Edits to a minibinder against an Erythrobacteraceae two-component response regulator

Target, a two-component response regulator from Erythrobacteraceae (possibly a single domain of it): MKPRILLLEDEPLILMDLELSAEDLGCEPVLATRVDDALDVLEKDHDIAVAVLDFTLPENCNCIPVARELERRAVPYLLHSGDLDRLREAIRSLDAPIIPKPANGRTVIERAIGLIQREPQPT

Starting binder: HERRRRFSREFRAFIRELMRSKDPKVRKLLRELIRLARRFQELLERGGSEEEEEEVRRELREVFRELRKLVGISAEDVERFFEEFVNYLRQ

Modelled complex:
Amino acid sequence: MKPRILLLEDEPLILMDLELSAEDLGCEPVLATRVDDALDVLEKDHDIAVAVLDFTLPENCNCIPVARELERRAVPYLLHSGDLDRLREAIRSLDAPIIPKPANGRTVIERAIGLIQREPQPT
Amino acid sequence: HERRRRFSREFRAFIRELMRSKDPKVRKLLRELIRLARRFQELLERGGSEEEEEEVRRELREVFRELRKLVGISAEDVERFFEEFVNYLRQ
Repeated sequence: MKPRILLLEDEPLILMDLELSAEDLGCEPVLATRVDDALDVLEKDHDIAVAVLDFTLPENCNCIPVARELERRAVPYLLHSGDLDRLREAIRSLDAPIIPKPANGRTVIERAIGLIQREPQPT
Repeated sequence: HERRRRFSREFRAFIRELMRSKDPKVRKLLRELIRLARRFQELLERGGSEEEEEEVRRELREVFRELRKLVGISAEDVERFFEEFVNYLRQ
């Protein structure tokens, strides 16, 4: 079964790049463009292995509610964000890896896949 | 706020329809679209020649025309969507 990766991004071209990169890297992308959509996915899909979250979303919303739900489920995630100077304080509260925009979709997905492997059992 | 142009509602719907497709031909064209978009942006960044830019524009237009055949949008919409896409890539 391919790892399922939640992609929360409202910009069509960025989301397309992420989706195609996820497919190329052996993941099954699950797409969301709004916080509500992402939360609905998490409620219904317990097989999400990792998430990529765009911090800034169109509703004057940010991804924090989604990040908290992922944390509650022990699902790793990373932040893919622009405007880091303005959002620095809010982003610091999340303690997750941050990839500044712009970034190649393949690079973002490779980084996300690495988070799945960051919790191996051999300690 | 970022200076990035927003896509029209019709263009966003078009892209979402393409992304839902499982047709290998559509998926291949979407990958080519992303590849060409990156080339175009690199040319704009480094100041590529007018000839280089026109070649990439021609390839982009062909991708949109192929997508039209597979998704069934009008020729008028294809040209409008192509121009919208190019304008987006310029900023």

All structures and binding outcomes below are computational predictions, and none has been measured.

Step 1. Binder M19 rests against target L15 and M16, R31 lies on target L20 and forms salt bridges with E23 and D24, and Y88 contacts target L13. With M19H/R31L/Y88F introduced, predicted affinity falls sharply, and the starting design remains the current lead. No reliable complex emerges. Losing the charge pairs of R31 is a plausible cause, though the edits cannot be separated.

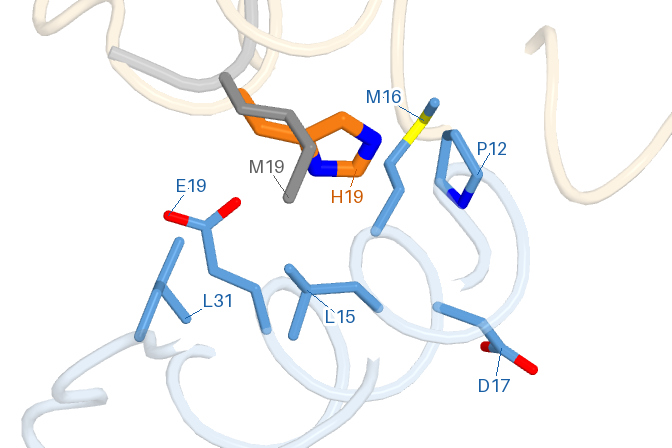
M19H near target L15 and M16, overlaid on the earlier pose, with the old side chain gray, the new one orange and target residues blue. In every panel, a dashed line is a polar contact in that particular model; a bond that most other predictions lack is treated as absent in the text.

Step 2. Here R27Q/Y88F is examined. Binder R27 pairs with target E19 and E23, and Y88 touches target L13. Predicted binding is greatly diminished, with no dependable pose. Glutamine cannot replace arginine's charge, but Y88F, shared with step 1, could also be responsible.

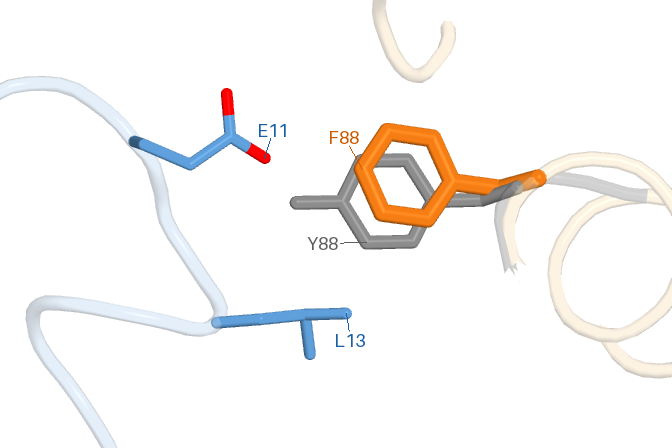
Y88F, overlaid on the earlier pose, with target E11 and L13.

Step 3. A13E/R68G alters binder helices 1 and 3 at positions without steady target contact. In predicted binding, it improves on the current lead and replaces it. Neither new residue engages the target, yet binder F7 now reaches target E11, R16 meets target P12, and R38 hydrogen-bonds to target S21. The effect is presumably indirect.

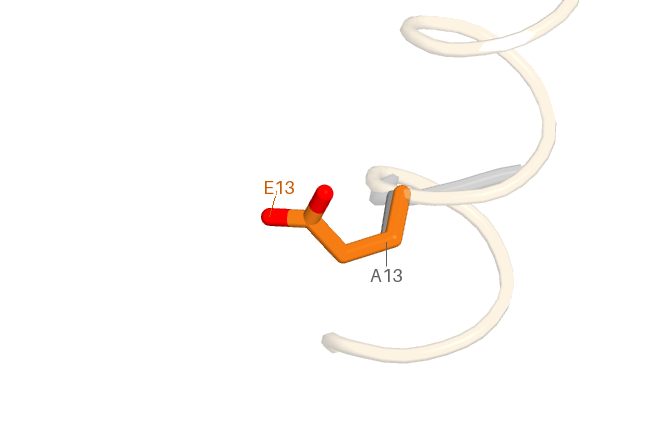
A13E, with the old binder overlaid on the new pose and no target residue close enough to draw.

Step 4. K28A/A75E changes binder helices 2 and 4, where neither original residue holds a target contact. The pair is predicted to be binding-neutral and is not retained. The replacements also stay clear of the target, which probably explains the tolerance.

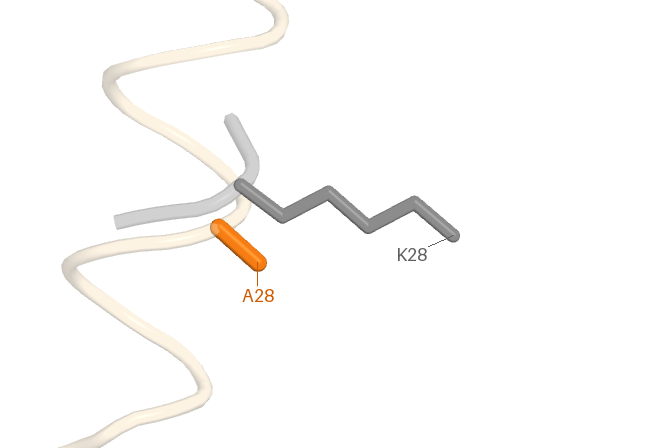
K28A, with no target residue close enough to draw.

Step 5. F7Y/I15L/Y88W replaces the binder loop residue lying on target E11 and L13, a helix 1 residue on P12, and a helix 4 residue on L13. It counts as a predicted loss for binding. Binder Y7 hydrogen-bonds to target E11 but leaves L13, binder L15 spans target P12, L13 and M16, and W88 stays on target L13. Added contacts need not mean a better fit, and no single edit can be blamed.

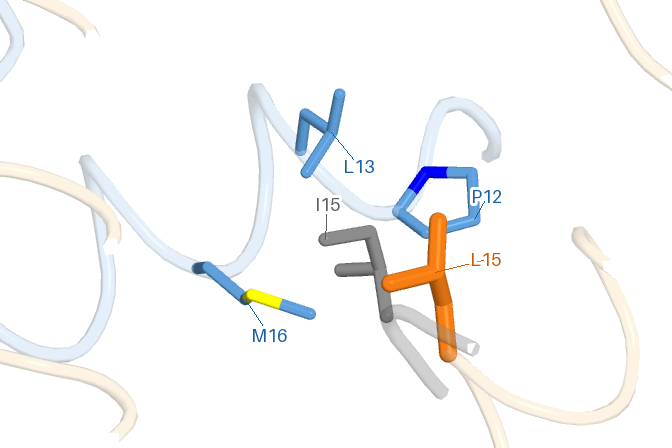
I15L with target P12, L13 and M16.

Step 6. Binder R31 pairs with target E23 and D24, while R38 pairs with target D17 and touches S21 and N104. With R31M/R38W introduced, computed affinity drops steeply. The complex has no credible pose, perhaps because two positive charges facing an acidic helix disappear together.

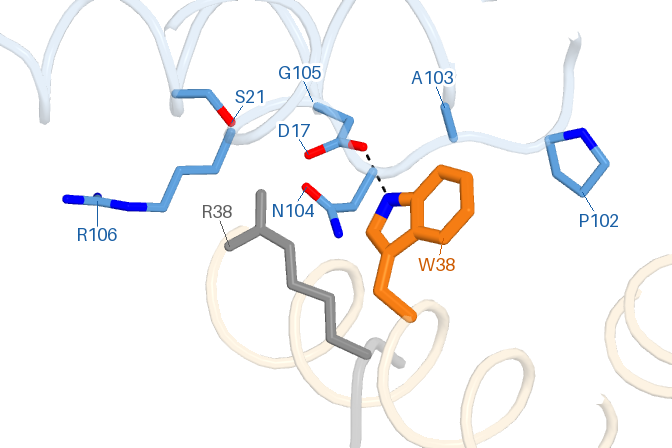
R38W with target D17, S21 and N104.

Step 7. Here K28A/I34L is examined. Binder K28 has no steady partner, and I34 sits on target M16 and D17. Modelled binding is essentially unaffected, so the current lead stands. Binder L34 adds target L13, but F7 trades L13 for P12 and R12 loses a salt bridge to target E11. Gains and losses may cancel.

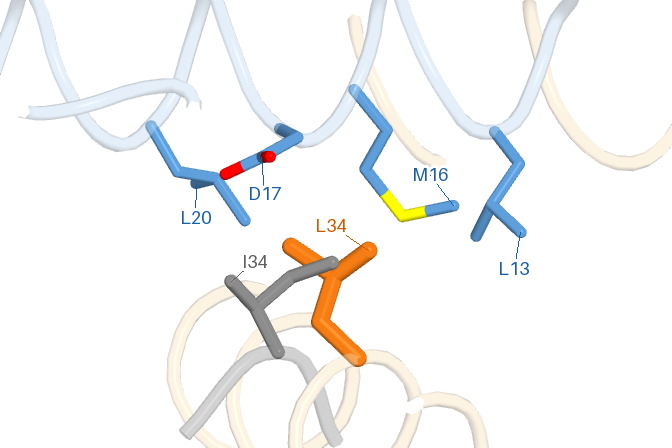
I34L with target L13, M16, D17 and L20.

Step 8. R27A/R31E replaces the binder arginines that pair with target E19, E23 and D24. In predicted binding, it is a long way behind the current lead. The binder docks differently, and neither new residue keeps a contact. Alanine offers no charge, and glutamate is probably repelled by this acidic patch.

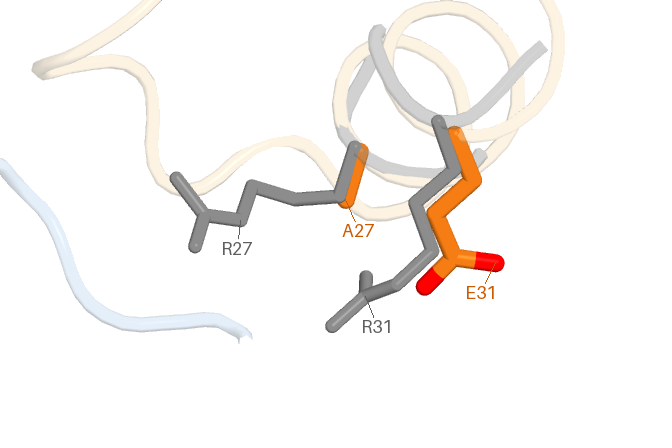
R27A/R31E, with the old binder overlaid on the new pose and no target residue close enough to draw.

Step 9. Binder R12 pairs with target E11 and leans on P12, while Y88 lies against target L13. R12E/Y88M is a predicted loss for binding. Both positions disengage, and binder F7 slips from target E11 and L13 to P12. Like charges facing each other and the missing aromatic ring may both contribute.

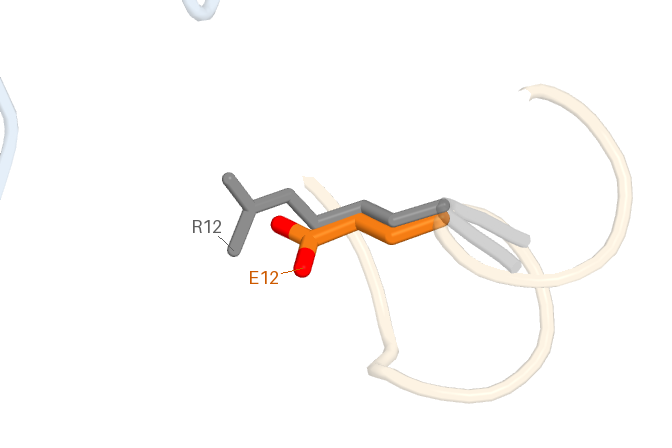
R12E, with the old binder overlaid on the new pose and no target residue close enough to draw.

Step 10. I15R/L30W/R31D changes the binder residues on target P12, on M16, and on L20, E23 and D24, respectively. It counts as a heavy predicted loss. In a different pose, binder R15 meets target L20, W30 only grazes target M16, and D31 has no partner. Charge and bulk in a nonpolar patch, plus an acid facing acids, are all likely liabilities.

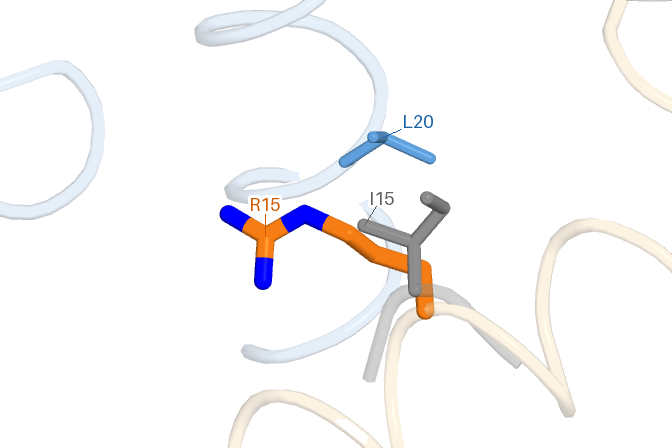
I15R with target L20, the old binder overlaid on the new pose.

Step 11. Binder F7 covers target E11 and L13, and L30 touches target M16. With F7H/L30I introduced, predicted affinity falls markedly. Binder I30 keeps target M16 and adds L20, but H7 disengages, as do R12 from target E11 and R16 from P12. Histidine may be too polar here, although branched isoleucine could also disturb helix 2.

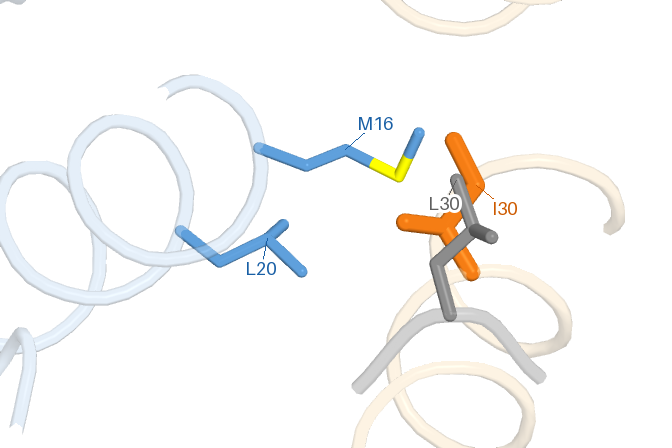
L30I with target M16 and L20.

Step 12. Here R12K/L44V/L67F is examined. Of these binder residues, only R12 holds the target, at E11 and P12. Predicted binding is strongly diminished. The pose shifts, K12 finds no partner, and binder F7 and I15 lose contacts. Positive charge alone may not suffice at position 12, or the other edits may upset the binder's own packing.

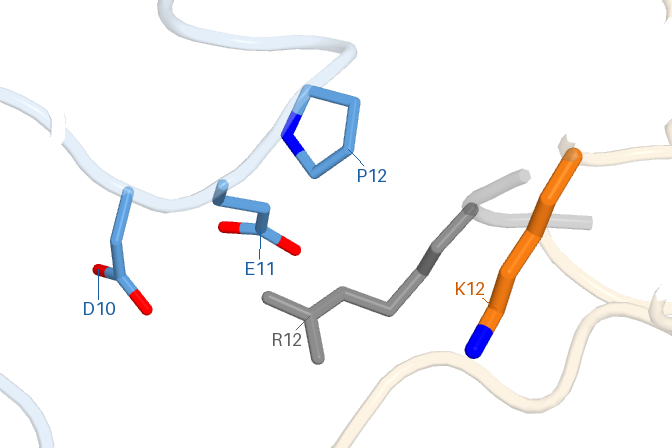
R12K with target D10, E11 and P12.

Step 13. F11A/I15L/E53L alters binder I15, which lies on target P12, and two residues without steady contact. In modelled binding, it is a setback from the current lead. Binder L15 touches target P12 and M16, while R12 loses its bridge to target E11. Removing the F11 ring may loosen the fold, but the contacts do not settle the cause.

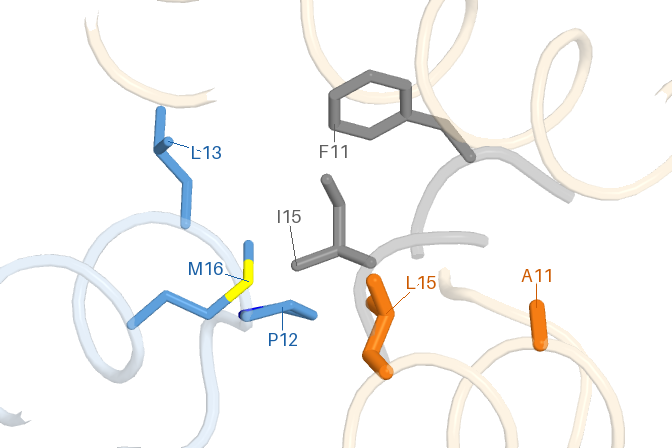
F11A/I15L with target P12, L13 and M16.

Step 14. In the binder, I15 rests on target P12, whereas A37 and N87 have no steady partners. I15L/A37G/N87V is a predicted gain for binding and becomes the current lead. The pose shifts, with binder L15 brushing target M16, G37 brushing target L13, and V87 making no contact. Binder M19 gains target E19 and L20, while the R12 salt bridge disappears. Since I15L also appears in two unfavorable steps, the benefit probably depends on its companions, perhaps through room left by glycine.

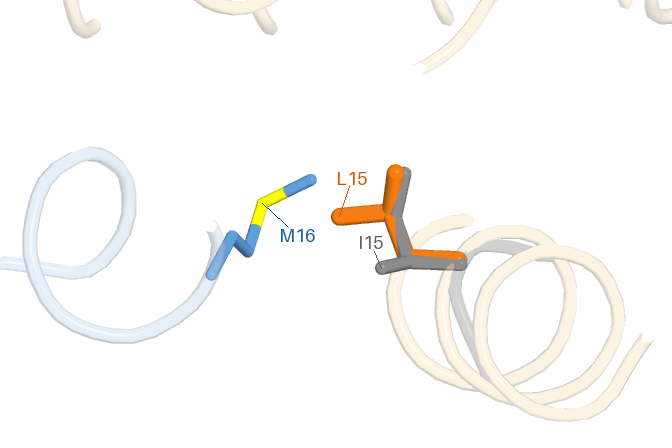
I15L with target M16, the old binder overlaid on the new pose.

Step 15. I34L/R38L/R57A replaces binder I34, on target L13, M16 and D17; R38, paired with target D17 and hydrogen-bonded to the A103 backbone; and R57, which has no steady contact. It counts as a predicted gain and is carried forward. The pose shifts again, with binder L34 adding target L20 and L38 skimming target L13. Binder L15 settles on target P12, and R20 hydrogen-bonds to the target L31 backbone. Better nonpolar packing may outweigh the lost salt bridge, although I34L brings no gain in step 7.

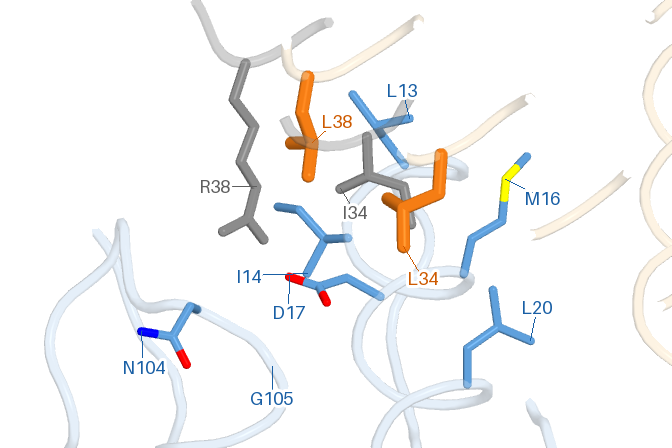
I34L/R38L with target L13, M16, D17 and L20.

Step 16. Binder M19 lies on target L15 and M16, and loop residue K22 pairs with target E28. With M19L/K22R introduced, predicted affinity falls. Binder L19 adds target L31, but R20 loses its hold on that residue, and R22 scarcely reaches target E28. These conservative swaps appear to cost two polar anchors.

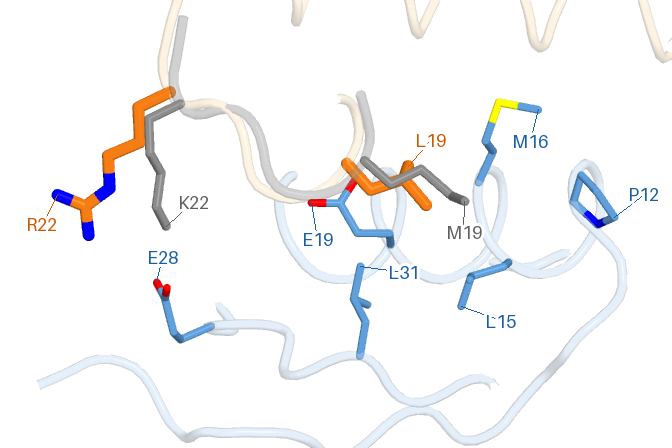
M19L/K22R with target L15, M16, E28 and L31.

Step 17. Here R3K/R4A is examined. In the binder's N-terminal loop, R3 grazes target E11 and R4 grazes target D10, L57 and P58. Predicted binding is about unchanged, and the edits are not kept. Binder K3 forms a salt bridge with target E11, while A4 loses contact. Such peripheral interactions probably contribute little.

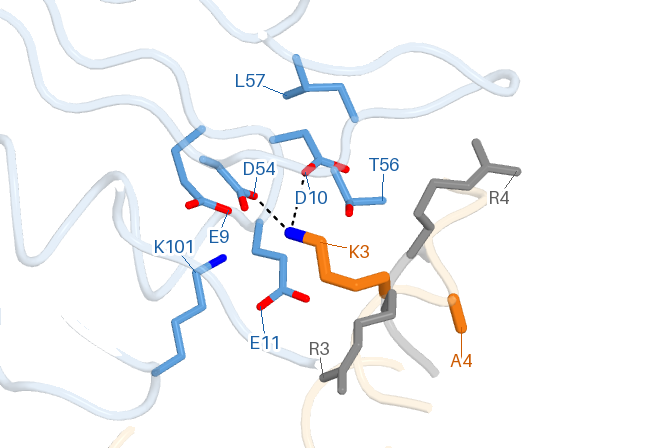
R3K/R4A with target D10, E11 and L57.

Step 18. Binder L33 sits against target M16, and L38 lightly touches target L13. In predicted binding, L33A/L38F falls far behind the current lead. No trustworthy pose is found. Alanine may leave a gap over target M16, phenylalanine may crowd the interface, or both.

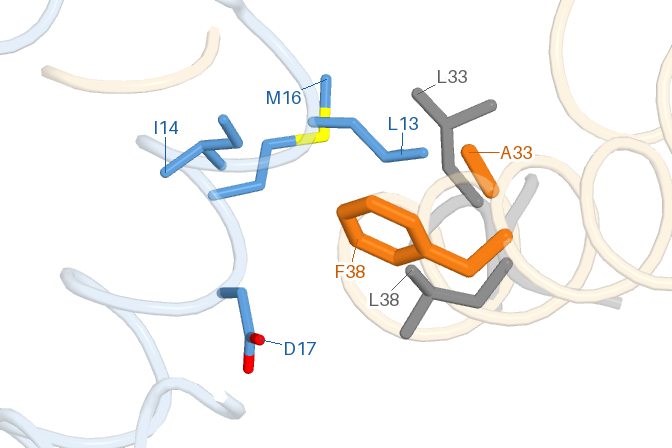
L33A/L38F, overlaid on the earlier pose, with target L13, M16 and D17.

The best design is that of step 15, carrying A13E/I15L/I34L/A37G/R38L/R57A/R68G/N87V. It has a confidently modelled interface and is predicted to bind far better than the start.

Final binder: HERRRRFSREFREFLRELMRSKDPKVRKLLRELLRLGLRFQELLERGGSEEEEEEVARELREVFRELGKLVGISAEDVERFFEEFVVYLRQ

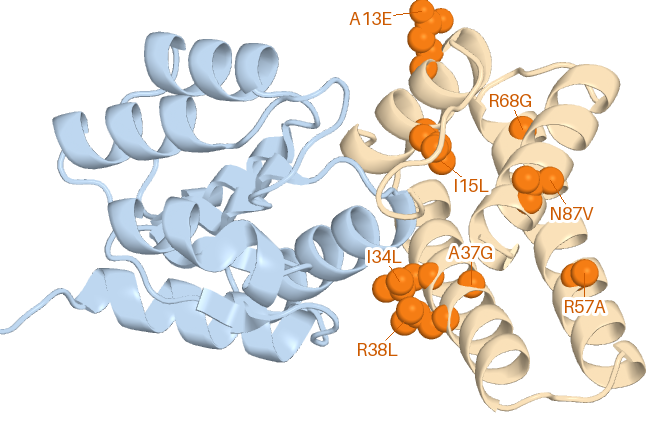
The final complex, with the target pale blue, the binder pale orange and side chains differing from the start as orange spheres.

The predictions favor nonpolar cover over target P12, L13, L15, M16 and L20. Binder F7 and L15 meet P12, Y88 spans P12 and L13, and F85, L89 and Q41 also contact L13. Aliphatic binder residues M19, L33 and L34 surround target M16. Beside this patch, the predictions favor arginines at binder 27 and 31, facing target E19, E23 and D24. Binder K22 pairs with target E28, and R20 binds the target L31 backbone. The salt bridges of binder R12 and R38 appear dispensable in the later poses.

Since every step combines edits, the cautions are inferences. The predictions disfavor neutral or acidic residues at binder 27 and 31, aromatic bulk at 30 or 38, truncation of L33, and replacement of F7 or Y88. Positions away from the interface also deserve attention, as edits there can reshape the modelled contacts.